Mutating a minibinder against a phage tail protein

The target was a phage tail protein from Hyphomicrobiales, or possibly one domain of it.

Target sequence: MDLLTLQPNTITLDLKHPATGENLGVTVELRSLESDEVKAVERQLKNKALKGGRNTVTAEKIDDNTIALLSAAIVSWTFSGDANLGGDKKPACTEANKRKLLAVPALAKQIDVALGDEAAFFALSETA

Starting minibinder, 63 residues: SFFEEVMAEAEVERSPEFYEIMRMIAGLPERGFPEEEVREILRHVRESGSYRALYRLFKALLG

Folding the sequences together gives this model.
């Protein structure tokens, strides 16, 4: 195996109703927490803490920064059926809309759990 | 002690990330954080379900 080909892929996640397990009609494309895009946000948050702040580890800032990290992991999404974001059946995958979705704890948790399975991002697409 | 209290909770099976987050929180008083601020952080972490993102954040900020 050429070790330089060990690069993480994206995965897709079907968001589910937390009580029933049924698909909500939202499919999210995710990048690895080890991706350059997520690491860039991590560096940004660290630099901000070093530059401007004592107490960057407060409950409010932790929540905001956690949403920022999860948002960086979202590549794209598809809404289908009756799924909507505040009445919008085809919300663009913008930072503002990602924050709205991630403000729903049950949805943020599903995304976070999926990101915890690093092996899923290394599925062999060309040699399988 | 506070450290012992936090670590007893961390041994409740939730995830490896939760354990490591709790270990880092247990060490915050030694870094000069007032205990009441650490308890507020602890409460927030208990209420959060985003342990993978939280672990990455704490490691970046504290590690």
């Amino acid at each position: 195996m050429d070790l330089l080909t060990l690069q993480p892929n994206t995965i897709t996640l079907d968001l589910k109703h937390p009580a029933t397990g049924e698909n909500l009609g939202v499919t999210v494309e995710l990048r690895s927490l080890e991706s350059d895009e997520v690491k860039a946000v991590e560096r940004q948050l660290k630099n901000k803490a070093l530059k401007g702040g004592r107490n960057t580890v407060t409950a409010e800032k932790i929540d905001d920064n956690t949403i920022a990290l999860l948002s960086a992991a979202i590549v794209s999404w598809t809404f289908s059926g009756d799924a909507n974001l505040g009445g919008d059946k085809k919300p663009a995958c913008t930072e503002a809309n990602k924050r709205k979705l991630l403000a729903v704890p049950a949805l943020a948790k599903q995304i976070d759990v999926a990101l915890g399975d690093e092996a899923a991002f290394f599925a062999l697409s060309e040699t399988a | 002690s506070f450290f012992e209290e936090v670590m007893a909770e961390a041994e409740v099976e939730r995830s490896p990330e939760f354990y490591e987050i709790m270990r880092m929180i247990a060490g915050l008083p030694e870094r000069g954080f007032p205990e009441e601020e650490v308890r507020e952080i602890l409460r927030h972490v208990r209420e959060s379900g985003s342990y993978r993102a939280l672990y990455r954040l704490f490691k970046a900020l504290l590690g």

The site on the target was largely helical. It included nonpolar Ile62, Leu69 and Leu70 around Thr66, a loop carrying Val57, the acids Asp63 and Asp112, and a charged cluster of Glu34, Lys39 and Glu42 near Leu33. The starting binder met it mainly through helices 3 and 4.

All structures and binding outcomes here were computed, not measured. Each variant was made from the best design so far, called the parent, and mutations always refer to the binder.

1. Ser50Arg/Arg52His/Arg56Trp registered as a loss of predicted affinity and was dropped. Binder Arg50 gained a salt bridge to target Asp63, but His52 traded the bridge to target Asp112 for hydrogen bonds. Binder Trp56 hydrogen-bonded to target Glu42, where arginine had bridged both Glu34 and Glu42. The lost charge pairs may have outweighed the new one, though no mutation was tested alone.

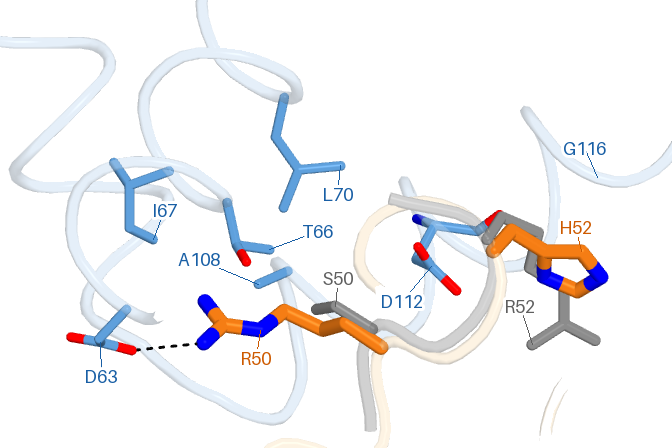
Arg52His and Ser50Arg near target Asp63 and Asp112, with old side chains gray, new ones orange and target residues blue. The close-ups each come from a single predicted structure, whose polar contacts are dashed; a bond that most other predictions lack is treated as absent in the text.

2. The binder bearing Gly27Ala was predicted to engage the target about as tightly as the parent, which was retained. This helix 2 position made no lasting target contact with either residue. Alanine generally suits a helix better than glycine, but that brought no evident advantage here.

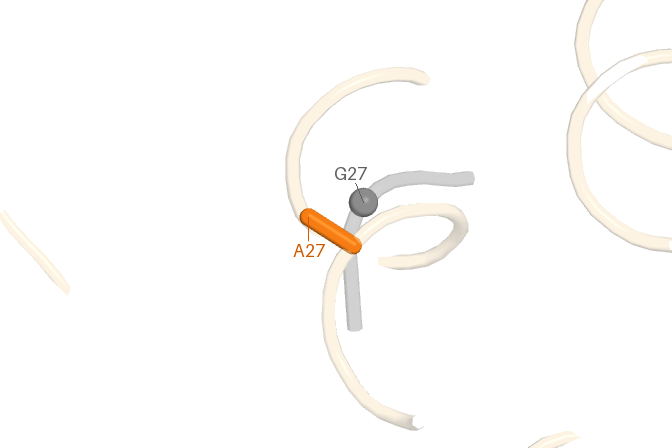
Gly27Ala, with no target residue near enough to draw.

3. Applied to this binder, Ser50Val/Arg52Lys/Arg56Glu was predicted to hurt binding and was discarded. The binder shifted, with its Val50 against target Leu33, Leu69 and Leu115. Its Lys52 lost arginine's hold on target Asp112, and its Tyr51 and Ala53 lost their backbone hydrogen bonds to that acid, which bonded to binder Gly49 and Val50 instead. The salt bridges from position 56 also vanished. Keeping a positive charge at 52 was not enough to preserve the arrangement in this combination.

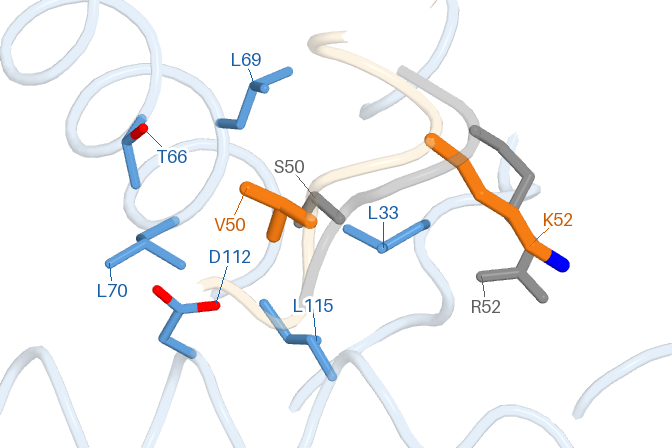
Ser50Val and Arg52Lys near target Leu33, Leu69, Asp112 and Leu115, with the old binder overlaid on the new pose.

4. His44Arg was likely, by prediction, to improve binding, and it became the new parent. In helix 3, histidine had rested against target Ile62 and Asp63. Arginine, longer and reliably charged, formed a salt bridge with that aspartate, the probable source of the gain. Nearby packing also adjusted: binder Phe58 reached target Val57 and binder Leu61 reached target Lys46, while binder Leu57 left target Ile62.

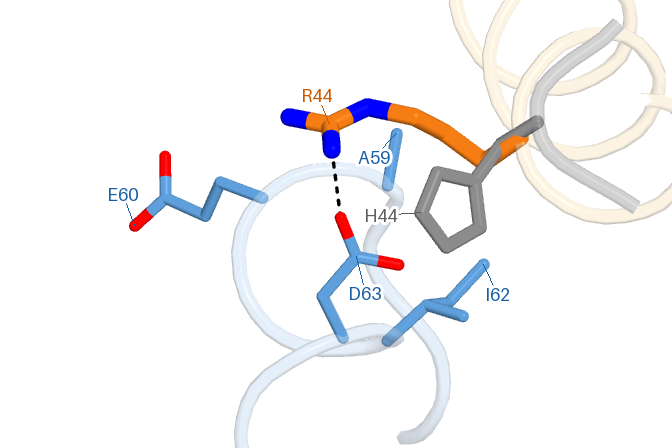
His44Arg near target Ala59, Ile62 and Asp63.

5. Ile41Leu/Arg44His/Ala53Phe registered as a large loss of predicted affinity and was dropped. The binder could not be placed reliably, so only the old contacts offered clues. Its Ile41 had touched target Val57, Ala59 and Ile62, and its Ala53 had sat against target Leu70 while bonding through its backbone to target Asp112. Phenylalanine may have crowded that spot, compounding the removal of binder Arg44.

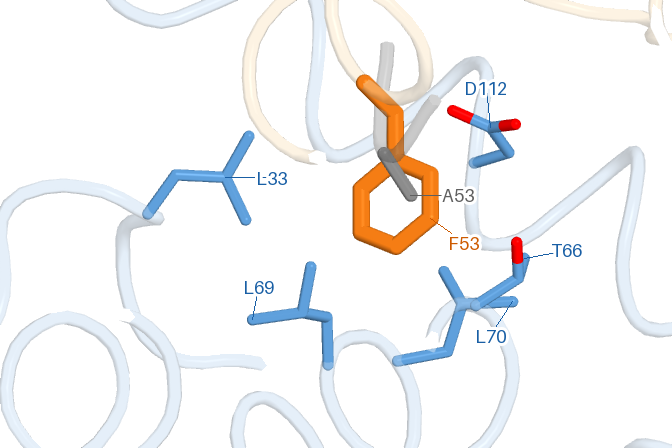
Ala53Phe near target Leu69, Leu70 and Asp112.

6. The binder bearing Leu54Asn was predicted to hold the target less tightly than the parent and was set aside. In helix 4, leucine had only grazed target Ile62 and Thr66. Asparagine hydrogen-bonded to that threonine, while binder Ile41 lost target Val57. The new bond may not have repaid the cost of taking an amide out of water, or leucine may have supported the binder's own packing.

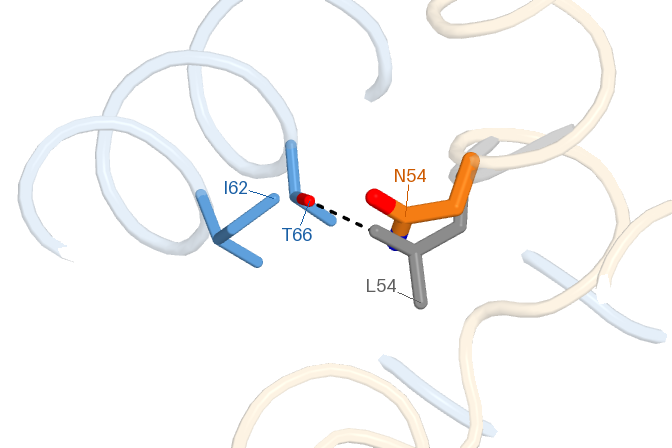
Leu54Asn beside target Ile62 and Thr66.

7. Applied to the parent, Gly27Glu/Arg44His/Ser50Leu was predicted to be neutral and was not kept. Binder Glu27 made no stable target contact, and His44 touched target Ala59 but gave up the bridge to target Asp63. Where the loop serine had touched only target Asp112, leucine also reached target Thr66, Leu70 and Ala108. Since arginine had beaten histidine at 44, this broader packing plausibly offset its removal.

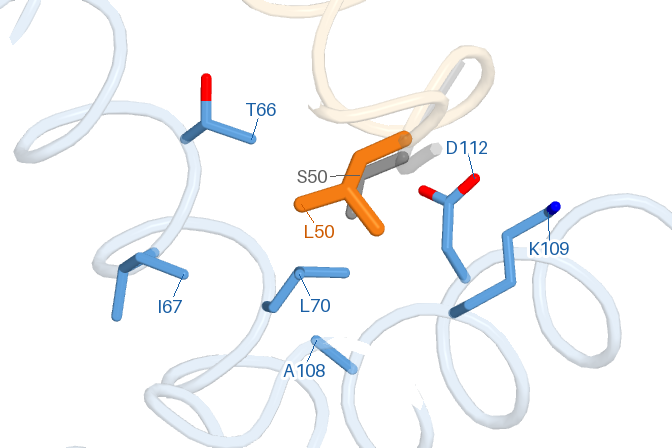
Ser50Leu near target Thr66, Leu70, Ala108 and Asp112.

8. Pro34Ser was likely neutral for modelled binding, so the parent stayed. The loop proline had merely brushed target Asn55, and serine found no regular partner. Binder Glu37 gained a salt bridge to target Arg54, and binder Leu57 exchanged target Leu69 for Ile62. These and other rearrangements apparently balanced out.

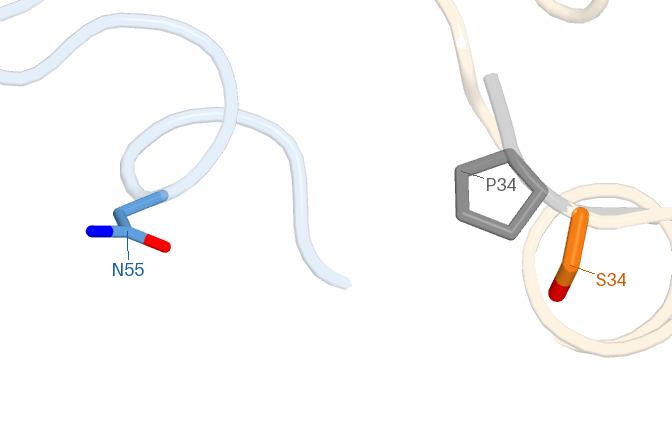
Pro34Ser beside target Asn55.

9. Arg46Leu/Ser50Leu/Arg56Glu registered as a gain in predicted affinity, and all three mutations were carried forward. Position 46 in helix 3 had no persistent target contact before or after. Binder Leu50 again spread across target Thr66, Leu70, Ala108 and Asp112, this time with binder Arg44 present. In helix 4, Glu56 replaced the bridges to target Glu34 and Glu42 with one to target Lys39, while remaining near both like-charged acids. Given that mixed exchange, the leucine packing at 50 seemed the likeliest benefit, but no variant isolated it.

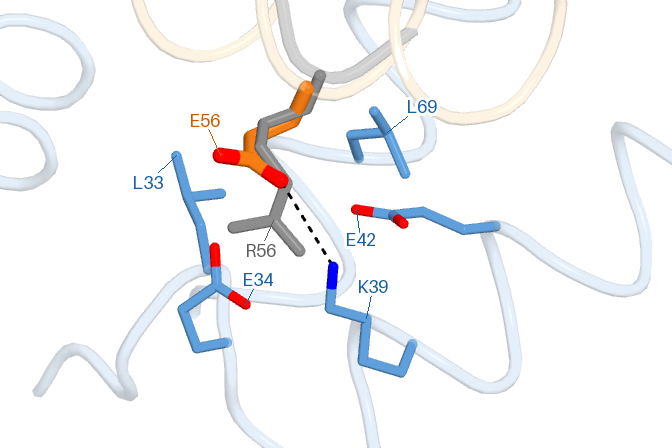
Arg56Glu near target Leu33, Glu34, Lys39 and Glu42.

10. The binder bearing Ile41Phe/Glu56Pro/Leu62Met was predicted to bind far less tightly than the parent and was discarded. Its Phe41 kept isoleucine's partners, target Ala59 and Ile62, but its Pro56 lost the bridge to target Lys39, and its Met62 lost target Val57. Proline cannot donate a backbone hydrogen bond and may have distorted helix 4. That would fit the loss of packing between binder Leu54 and target Thr66, although the mutations' effects were not separated.

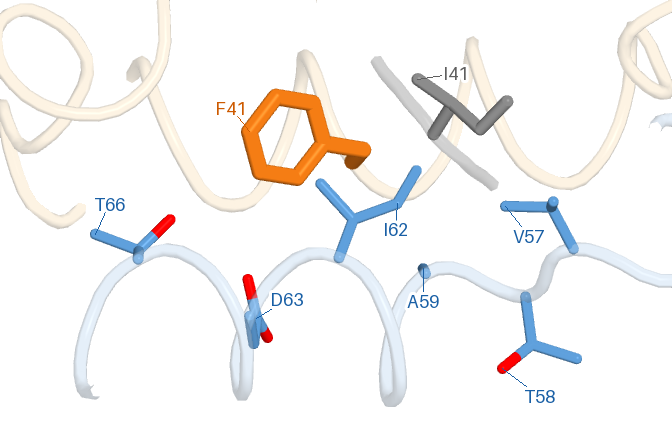
Ile41Phe near target Val57, Ala59 and Ile62.

11. Applied to this binder, Leu62Phe was predicted to make little difference, and leucine was retained. Both side chains lay against target Val57 from the end of helix 4. Binder Glu37 gained contact with target Thr58, while binder Leu61 lost a backbone hydrogen bond to target Thr56. The position seemed to accept a larger nonpolar group without profiting from it.

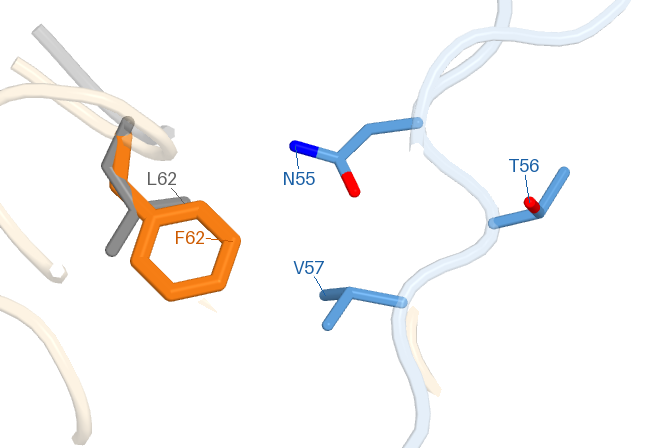
Leu62Phe beside target Asn55, Thr56 and Val57.

12. Glu37Ser/Leu50His/Leu54Trp was expected to be severely detrimental relative to the parent and was dropped. No dependable model of the complex emerged. Binder Glu37, in helix 3, had only skimmed the target's Val57 loop, whereas binder Leu50 and Leu54 had both pressed on target Thr66. A polar ring and a bulky indole may have fitted poorly there together.

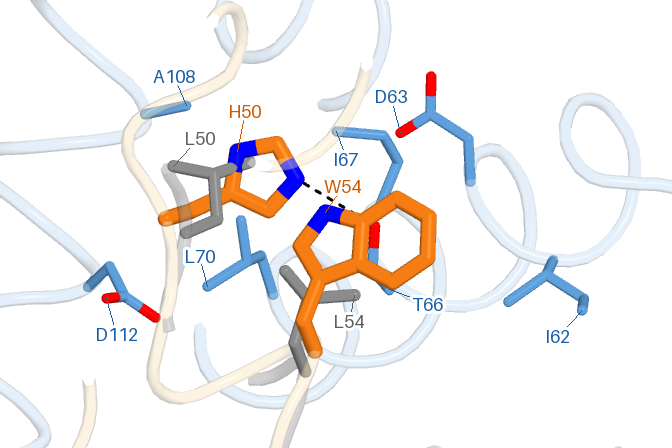
Leu50His and Leu54Trp near target Ile62, Thr66 and Leu70.

13. Leu54Asn, now in the parent carrying Leu50, registered as a large loss of predicted affinity and was rejected. Asparagine again hydrogen-bonded to target Thr66, but here it replaced established packing. Binder Arg52 also lost its salt bridge to target Asp112 and its contact with target Val113. That spreading disturbance may explain why the same mutation cost more than in variant 6.

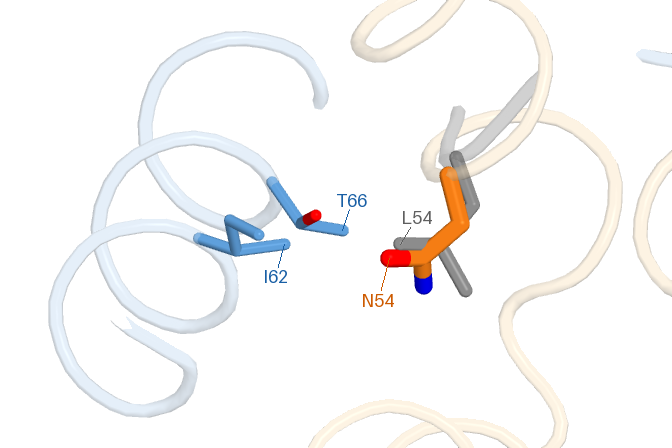
Leu54Asn with target Ile62 and Thr66.

14. The binder bearing Phe33Arg/Glu37Trp/Ala53Leu was predicted to engage far more weakly than the parent and was not kept. Its placement was too uncertain to assign new contacts. The mutations removed a loop phenylalanine that had covered target Asn55 and Val57, enlarged peripheral position 37, and replaced the alanine against target Leu70. As in variant 5, crowding at binder position 53 was a possible but unproven cause.

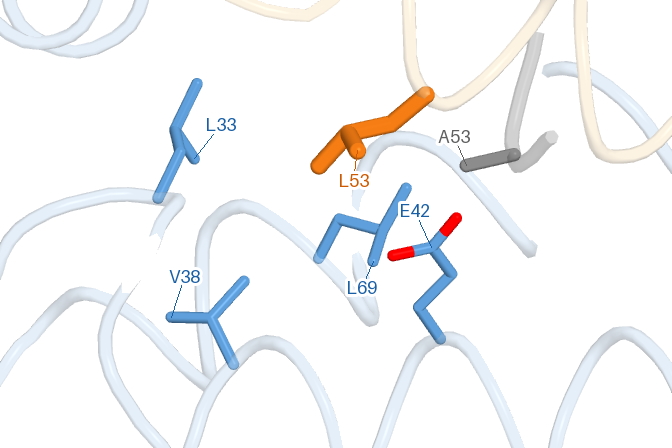
Ala53Leu near target Leu33, Val38, Glu42 and Leu69, with the old binder overlaid on the new pose.

15. Applied to the parent, Glu56Asn was predicted to be neutral, so glutamate stayed. Asparagine kept the contact with target Leu33 and hydrogen-bonded to target Glu34 and Glu42, but lacked the bridge to target Lys39. Relief from charge repulsion, together with the new bonds, may have balanced the lost attraction.

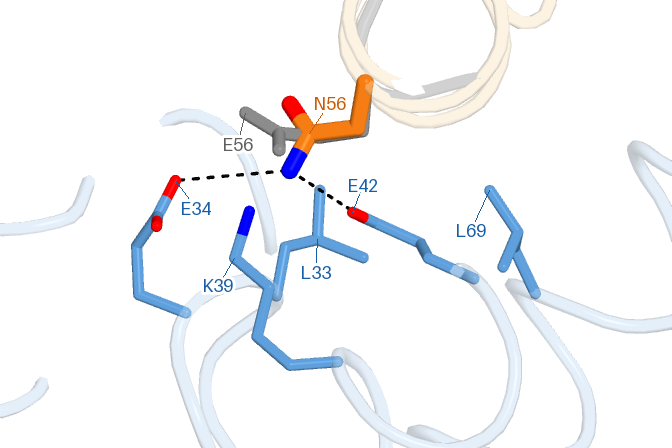
Glu56Asn near target Leu33, Glu34, Lys39 and Glu42.

16. Arg52Met/Leu57His/Phe58Asn was expected to harm binding greatly relative to the parent and was discarded. No trustworthy binding geometry resulted. In helix 4, Arg52 had bridged target Asp112, Leu57 had met target Asn65 and Leu69, and Phe58 had covered target Val57 and Ile62. Removing the charge while making both nonpolar residues polar probably took away too much support at once.

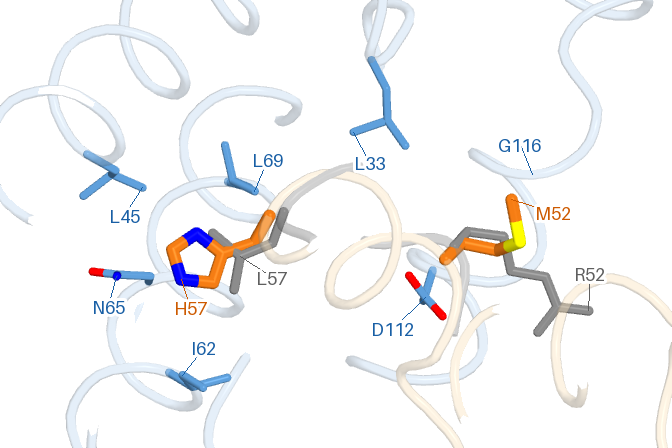
Arg52Met and Leu57His near target Asn65, Leu69 and Asp112.

The best design was variant 9, carrying His44Arg/Arg46Leu/Ser50Leu/Arg56Glu. It was predicted to bind far better than the starting design, and its interface was modelled with confidence.

Final sequence: SFFEEVMAEAEVERSPEFYEIMRMIAGLPERGFPEEEVREILRRVLESGLYRALYELFKALLG

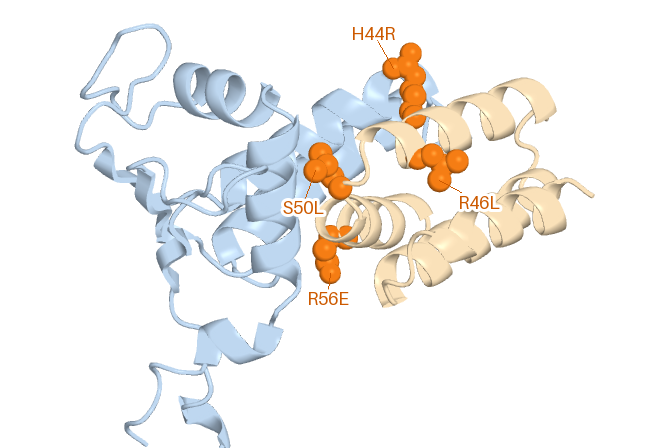
The whole final complex, with the target pale blue, the binder pale orange and side chains that differ from the start as orange spheres.

Against this target, the predictions favored nonpolar packing supported by two binder arginines: Arg44 paired with target Asp63, and Arg52 with target Asp112. The latter acid also received backbone hydrogen bonds from binder residues 51 to 53. Single mutations directly supported arginine over histidine at 44 and leucine over asparagine at 54, beside target Thr66. The case for binder Leu50 and a small Ala53 against target Leu70, like that for Arg52, rested on combined mutations.

Nonpolar binder residues at 33, 41, 57, 58, 61 and 62 covered the target from its Val57 loop to Leu69. Binder position 62 accepted leucine or phenylalanine, and 56 accepted glutamate or asparagine facing the target's charged cluster. The predictions argued against trading Leu54 for a hydrogen bond and, less certainly, against bulk at 53, proline within helix 4, replacing Arg52, or putting polar side chains at 57 and 58.